The target was the ATP-dependent Clp protease adaptor protein ClpS from an unclassified Synechocystis: MATEVLNKPSNSTIRKHAPRYRVLLHNDDFNSMEHVVQTLIQTVAGMTQPQAVDIMMEAHVNGMSLVITCELEHAEFYCETLRSHGLSSTIEPDE

The starting design was a 91-residue minibinder: MDKEKYARKIIFPIEFAIRELKKLLKENGASPEDRKKVRKLQKEFKKAAKEAEKNSSPESARALKEILRELLSMLLKIQYPSKNNDRWRKQ

Predicted starting complex, target first:
Amino acid sequence: MATEVLNKPSNSTIRKHAPRYRVLLHNDDFNSMEHVVQTLIQTVAGMTQPQAVDIMMEAHVNGMSLVITCELEHAEFYCETLRSHGLSSTIEPDE
Amino acid sequence: MDKEKYARKIIFPIEFAIRELKKLLKENGASPEDRKKVRKLQKEFKKAAKEAEKNSSPESARALKEILRELLSMLLKIQYPSKNNDRWRKQ
């Protein structure tokens, strides 16, 4: 049943219930606030500076913040890109 | 865990941002308006920090976050002027 769906780019049924992933930003002491904010804006489509500041501050205060929830392929891209700029990022399923 | 007082976690970043902003304004030629804004934000910060230390309330934390946003707005304009700050100031 699930096997045949895997070979097709998202049909409407899979798209609607396809697994989503949370891209997380973790606090770190190595990056300036400006760098974190600028990197989020440059990396995540549609990210505004007020949003990026809130994400950065949440990570600072709580140790972790949600950047975006999206499909696995995009989540992997965002996470790798954030890491390539020296930020601490992970992904996890949105269950 | 870092469930310490919210104000302590925000105060240090704001102090750092103020020092960096003053340094950059000195290096790049501060306008009178920029100097006035930094002094205003620093005064607001001292008030909000004292209130947050007495009462670690969501309101005092929100005031501190707004101050940090303003400081970062100024810092980014100086450090990334080629970006035009279009997304920053569209509103």

The site was a helical surface of ClpS, where the nonpolar Met33, Val37, Val53, Met56, Met57 and Val61 lay among polar residues such as Glu34, Gln49, Asp54, Glu58 and His60. The binder faced it with helices 1 and 3. All structures and binding outcomes here came from computer prediction, and none from experiment. Each design was compared with the incumbent, the best one up to that point.

The first design carried Ser73Ala + Gln79Ile in helix 3, where Ser73 grazed the target's Gln49 and Gln79 lay against its Glu34. The pair was predicted to be tolerated, and the incumbent stayed. Ala73 made a backbone hydrogen bond to Gln49 and Ile79 still touched Glu34, suggesting that neither original polar side chain was essential.

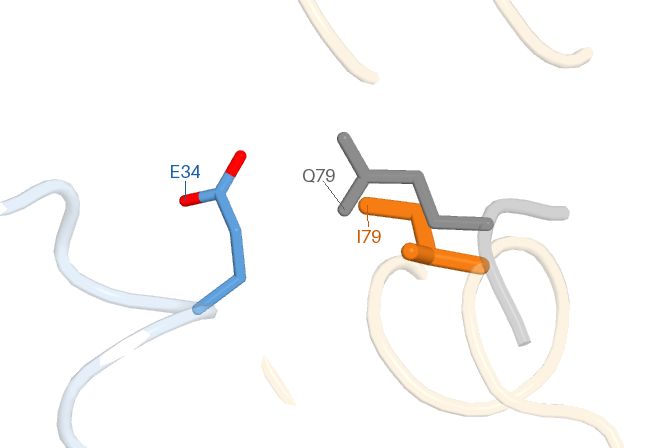
Gln79Ile beside the target's Glu34, with the old side chain in gray, the new one in orange and target residues in blue. Throughout, dashed lines are the polar contacts of just the one model drawn; the description keeps to bonds found in a majority of the models.

Pro13Phe replaced a helix 1 proline that rested on the target's Met33. The predicted effect was strongly negative. The model could not place the binder reliably, perhaps because the large ring did not fit among the existing interface side chains.

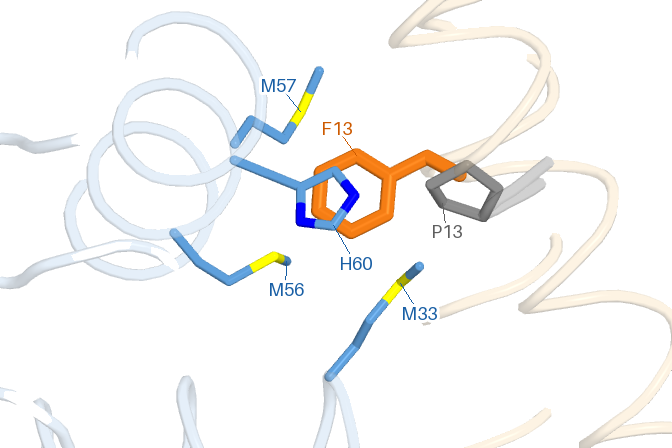
Pro13Phe with the target's Met33, Met56, Met57 and His60.

Leu68Phe enlarged a helix 3 residue that touched the target's Met33 and Met57. By the model, this design was less likely to bind, and its position was uncertain. Aromatic rings often pair well with methionine, so the difficulty may have been shape in these surroundings.

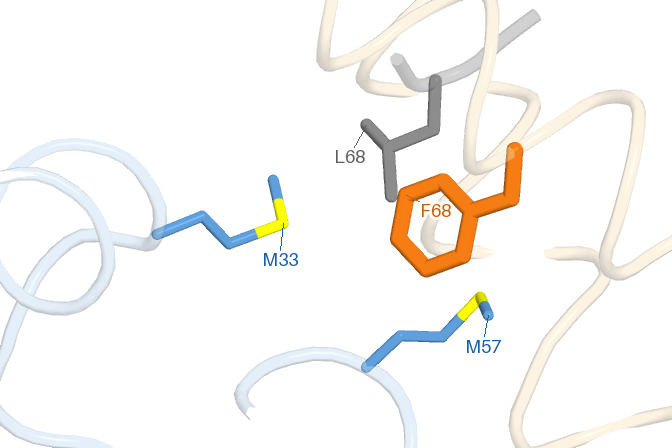
Leu68Phe with the target's Met33 and Met57.

Leu68Trp put a still larger ring in place of the same methionine-facing leucine. It was predicted to weaken binding. No dependable arrangement emerged, and crowding was again a possible cause.

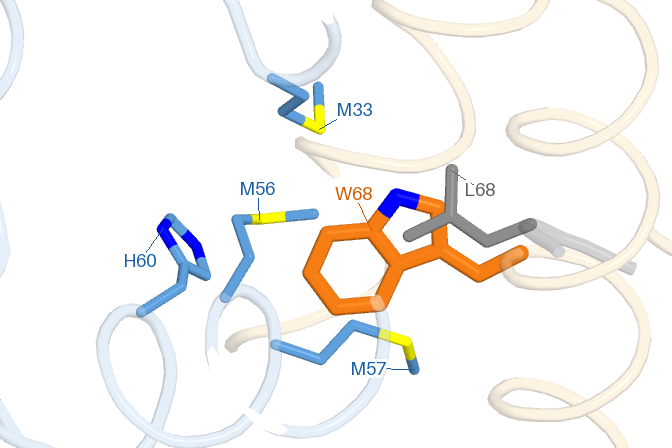
Leu68Trp with the target's Met33, Met56, Met57 and His60.

Lys65Phe changed a helix 3 lysine in slight contact with the target's Asp54. The edit was predicted to be damaging, and the binding geometry was unresolved. Losing a positive charge near the target's acidic Asp54 and Glu58 may have mattered.

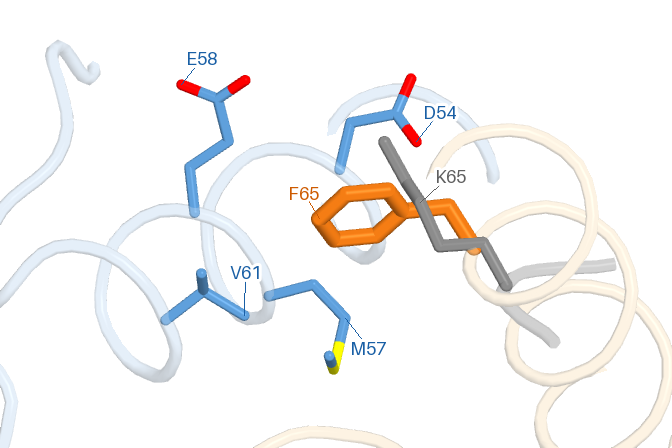
Lys65Phe with the target's Asp54, Met57, Glu58 and Val61.

In a binder loop, Lys83Trp replaced a residue that only brushed the target's Gln38 and Gln42. The predicted effect was negative. With no trustworthy placement and so little original contact, the cause remained unclear.

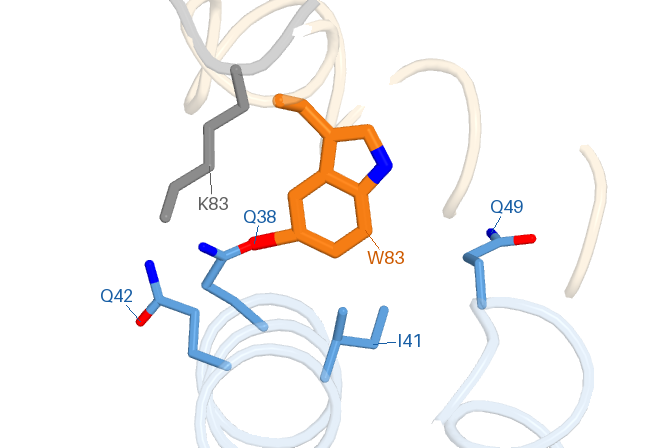
Lys83Trp with the target's Gln38, Ile41, Gln42 and Gln49.

Leu72Tyr altered a helix 3 leucine seated against the target's Met33, Glu34 and Val53. It was predicted to destabilize the complex severely. The model found no convincing fit, plausibly because a long, rigid ring with a hydroxyl was hard to bury there.

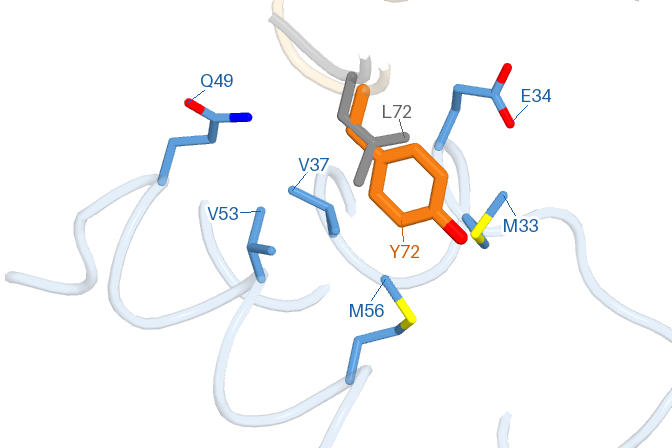
Leu72Tyr, overlaid on the earlier design's pose, with the target's Met33, Glu34, Val37, Gln49, Val53 and Met56.

Ser57Asn + Leu68Phe combined a change at a binder loop serine, which had no lasting target contact, with the ring substitution beside the target's Met33 and Met57. The pair was predicted to weaken binding. Its placement was unreliable, as with Phe68 alone, so the loop edit offered no apparent rescue.

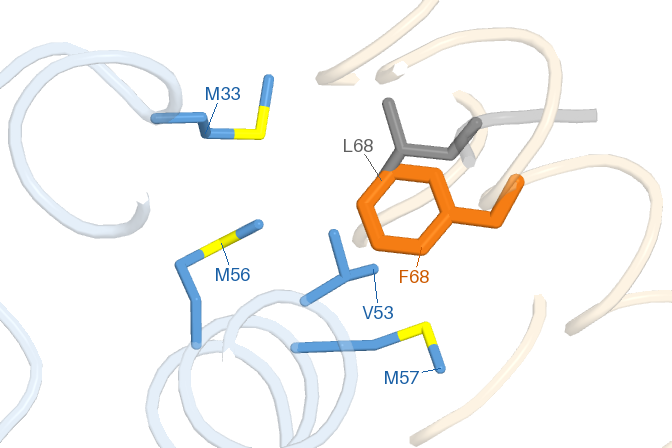
Leu68Phe with the target's Met33, Val53, Met56 and Met57.

In Ile10Met + Lys65His, the helix 1 isoleucine had touched the target's Met57 and the lysine had skimmed its Asp54. The model made this design less likely to bind and could not settle its position. Histidine is mostly neutral, so lost charge at binder position 65 was again a candidate, though the edits were not separated here.

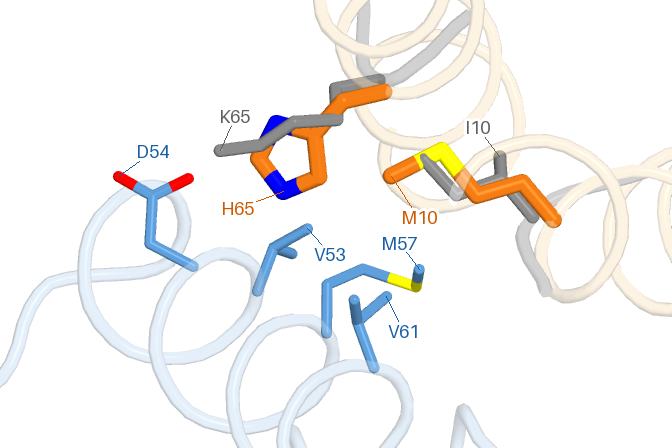
Ile10Met + Lys65His with the target's Val53, Asp54, Met57 and Val61.

Pro13Phe + Leu72Ile changed both helices. Both old residues touched the target's Met33, and Leu72 also met its Glu34 and Val53. The combination was predicted to be advantageous and became the incumbent. Phe13 spread over the target's Met33, Met56, Met57 and His60, while Ile72 lay on its Met33, Val53 and Met56. The binder's Phe16 and Ala17 also reached Met33, and its Tyr6 gained a hydrogen bond to the target's Glu58. Meanwhile the binder's Lys9 lost a backbone hydrogen bond to His60, and its Leu68 left Met33.

Since Phe13 alone had fared badly, the differently branched isoleucine may have let the ring settle onto the methionines. Ile72 was never tested alone, so the gain belonged to the pair.

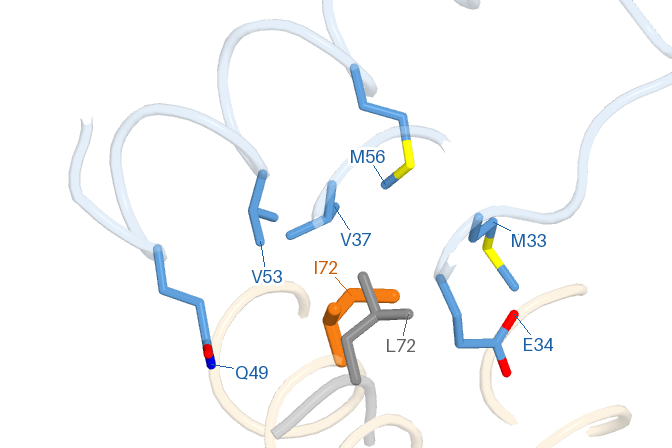
Leu72Ile with the target's Met33, Glu34, Val37, Gln49, Val53 and Met56.

Met1Arg + Leu76Lys added positive charges. The binder's Met1 had glanced off the target's Val61 and Asn62, and Leu76, in helix 3, had rested on its Glu34 and Gln49. The pair was predicted to be very damaging, with no credible bound arrangement. A nearby glutamate evidently did not guarantee a good site for lysine. The loss of leucine's nonpolar packing was a plausible cause, although Arg1 could have contributed.

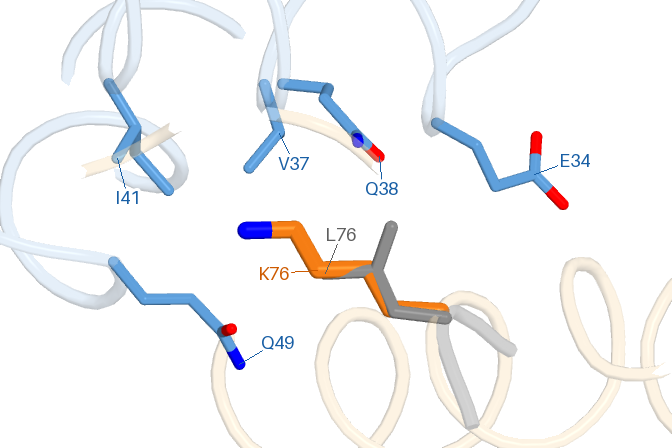
Leu76Lys, overlaid on the earlier design's pose, with the target's Glu34, Val37, Gln38, Ile41 and Gln49.

Ile10Met was next made alone, at the helix 1 position touching the target's Met57. It was predicted to strengthen binding and joined Phe13 and Ile72 in the incumbent. Met10 had the same partner, so the contacts did not explain the gain. A flexible, unbranched chain may have fitted more easily, and methionine generally suits helices better than isoleucine does.

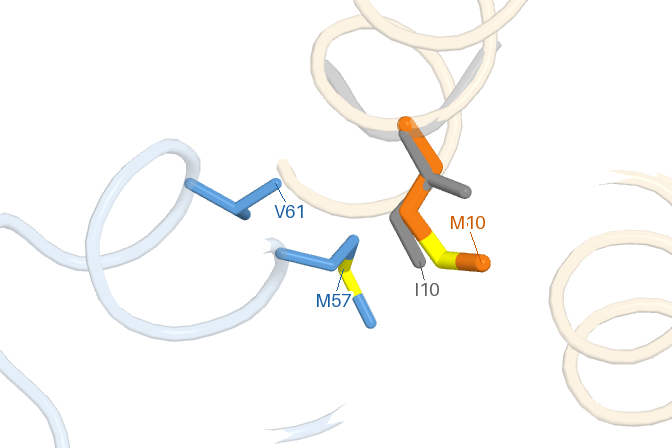
Ile10Met with the target's Met57 and Val61.

Leu68Phe was then made in this incumbent, where the leucine touched the target's Val53 and Met57. The edit was predicted to stabilize the complex greatly and was carried forward. Phe68 kept those partners and added the target's Met33 and Met56. The binder's Ile14 came onto Met57 as its Lys65 moved off. The same edit had been unfavorable in the starting design, so the changes at binder positions 10, 13 and 72 had probably created a space that the ring could fill. The value of a side chain depended on its neighbors.

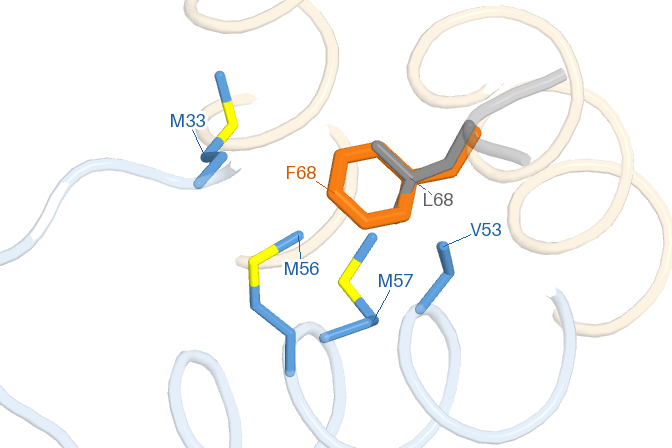
Leu68Phe with the target's Met33, Val53, Met56 and Met57.

Ala17Gly + Gln79Ile changed a helix 1 alanine against the target's Met33 and the glutamine against its Glu34. By the model, the design was far less likely to bind. Ile79 retained Glu34, but Gly17 hardly reached Met33. The binder's Phe13 lost the target's Met33 and Met56 and its Tyr6 lost Asn62, while its Lys65 regained Met57. Ile79 had been tolerated in an earlier pair, making glycine the likelier cause, since it removes a packing methyl group and tends to loosen helices.

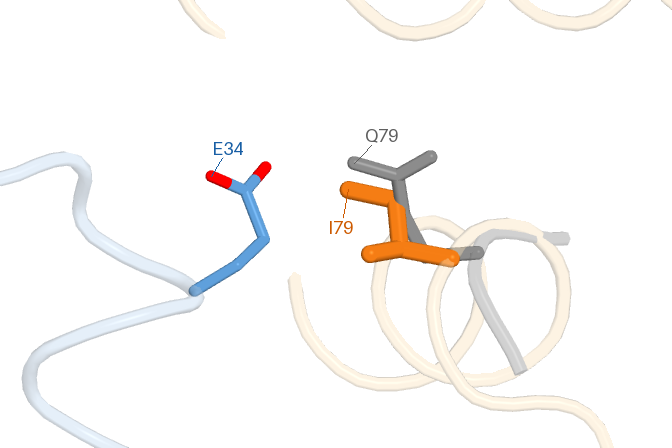
Gln79Ile beside the target's Glu34.

Tyr6His + Glu20His edited helix 1. Tyr6 had hydrogen bonded to the target's Glu58 and touched its Val61 and Asn62, while Glu20 lay on its Met33. The predicted effect was neutral, and the incumbent stood. His6 kept only Val61, whereas His20 held Met33 and added a hydrogen bond to the target's Glu34. The changes may have offset each other, or both may have been minor.

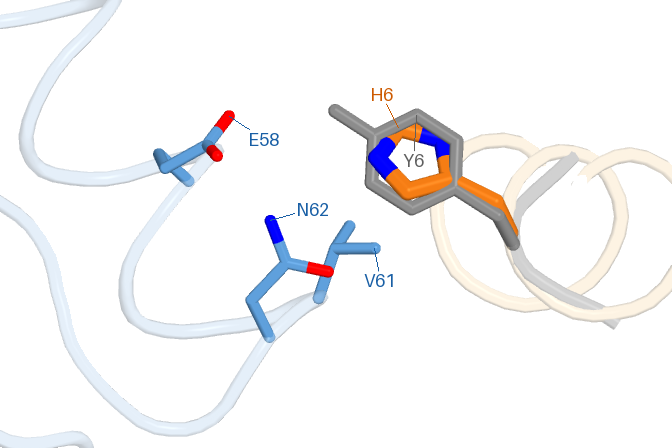
Tyr6His with the target's Glu58, Val61 and Asn62.

Lys22Glu reversed a helix 1 charge that made no consistent target contact. It was predicted to be tolerated but was not retained. Glu22 also stayed clear of the target, which probably explained the indifference. Elsewhere, the salt bridge from the binder's Lys65 to the target's Glu58 disappeared without evident cost.

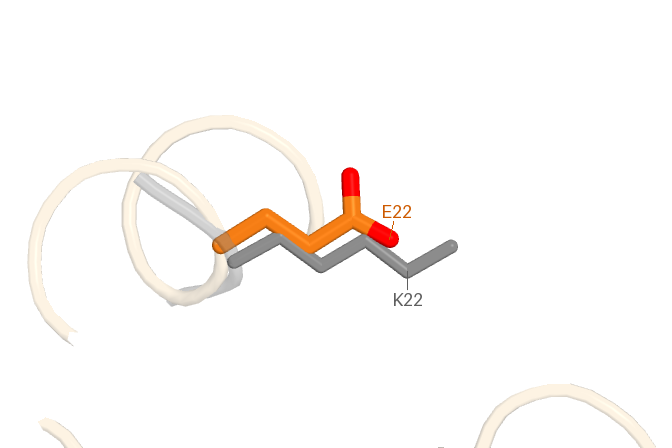
Lys22Glu, with no target residue near enough to draw.

Tyr6Lys replaced only the tyrosine that met the target's Glu58, Val61 and Asn62. Predicted binding was essentially unchanged, and so was the incumbent. Lys6 touched just Val61, and the binder's Lys9 recovered its backbone hydrogen bond to the target's His60. As with histidine, the tyrosine's hydrogen bond appeared dispensable.

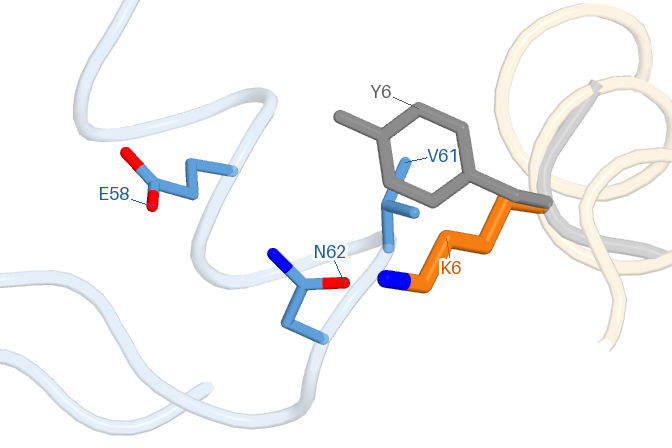
Tyr6Lys with the target's Glu58, Val61 and Asn62.

Glu20Asp shortened the binder side chain lying on the target's Met33 by one methylene. The edit was predicted to weaken binding sharply. Asp20 gave up Met33 and brought its negative charge close to the target's Glu34, while the binder's Phe13 lost Met56. Repulsion and lost packing probably combined, consistent with the tolerance of His20, which had touched Met33 and bonded to Glu34.

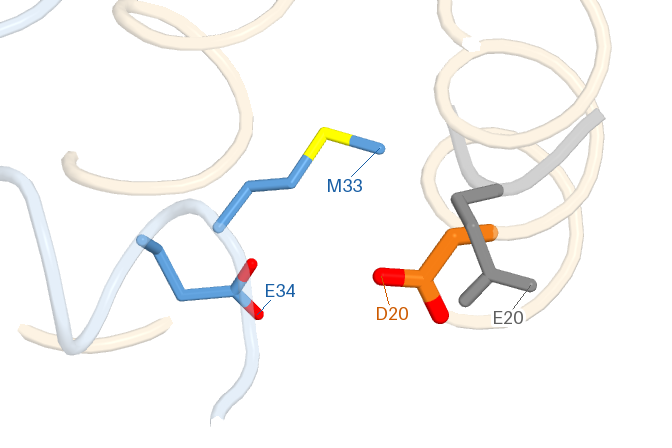
Glu20Asp with the target's Met33 and Glu34.

In Ile14Trp + Arg69His, the helix 1 isoleucine had touched the target's Met57, and the helix 3 arginine had lain along its Pro50 and Val53 with a salt bridge to Asp54. The predicted effect was heavily negative. Trp14 made no stable target contact, and His69 kept Pro50 and Val53 but offered Asp54 only a hydrogen bond. The binder's Tyr6, Glu20 and Phe68 also lost the target's Asn62, Met33 and Val53, respectively. Either poorly fitting bulk or the lost charge pair could have been responsible.

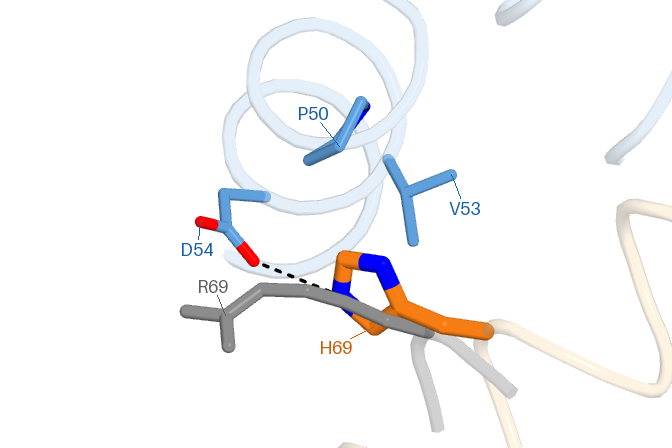
Arg69His with the target's Pro50, Val53 and Asp54.

The best design overall carried Ile10Met + Pro13Phe + Leu68Phe + Leu72Ile. It had a confidently modelled interface and was predicted to be far more likely to bind than the starting design.

Its sequence was: MDKEKYARKMIFFIEFAIRELKKLLKENGASPEDRKKVRKLQKEFKKAAKEAEKNSSPESARALKEIFRELISMLLKIQYPSKNNDRWRKQ

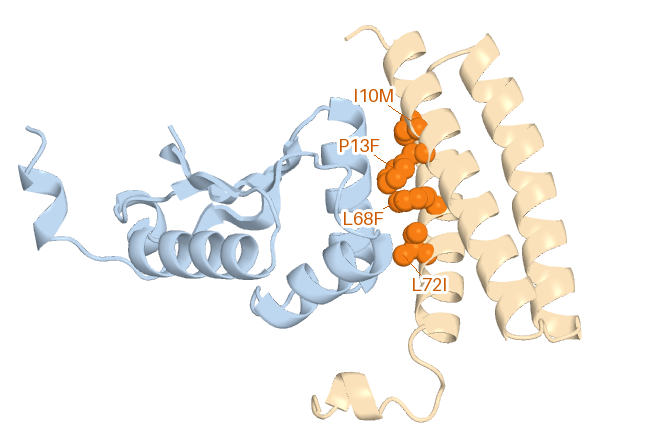
The whole final complex, with the target in pale blue, the binder in pale orange and the side chains that differ from the start as orange spheres.

The predictions favored a closely fitted nonpolar cover over the target's Met33, Val53, Met56 and Met57. On the binder, that meant phenylalanines at 13 and 68, a compact branched chain at 72 and a flexible methionine at 10, with the rings helping only once their neighbors had changed. Around this core, they favored keeping the binder's Ala17 and a residue at 20 able to reach Met33. On the weaker evidence of paired edits, they also supported Ile14, Leu76 against the target's Glu34, Val37 and Gln49, and Arg69 opposite its Asp54. Lysine was preferred at binder position 65 in the starting design, while positions 6, 22, 73 and 79 appeared permissive.

The model disfavored tyrosine at binder position 72, tryptophan at 68 or 83 and phenylalanine at 65, all tested in the starting design, as well as aspartate at 20 beside the target's Glu34. Glycine at 17, lysine at 76, tryptophan at 14 and histidine at 65 or 69 appeared only in unfavorable pairs, and so were also worth avoiding, with less certainty.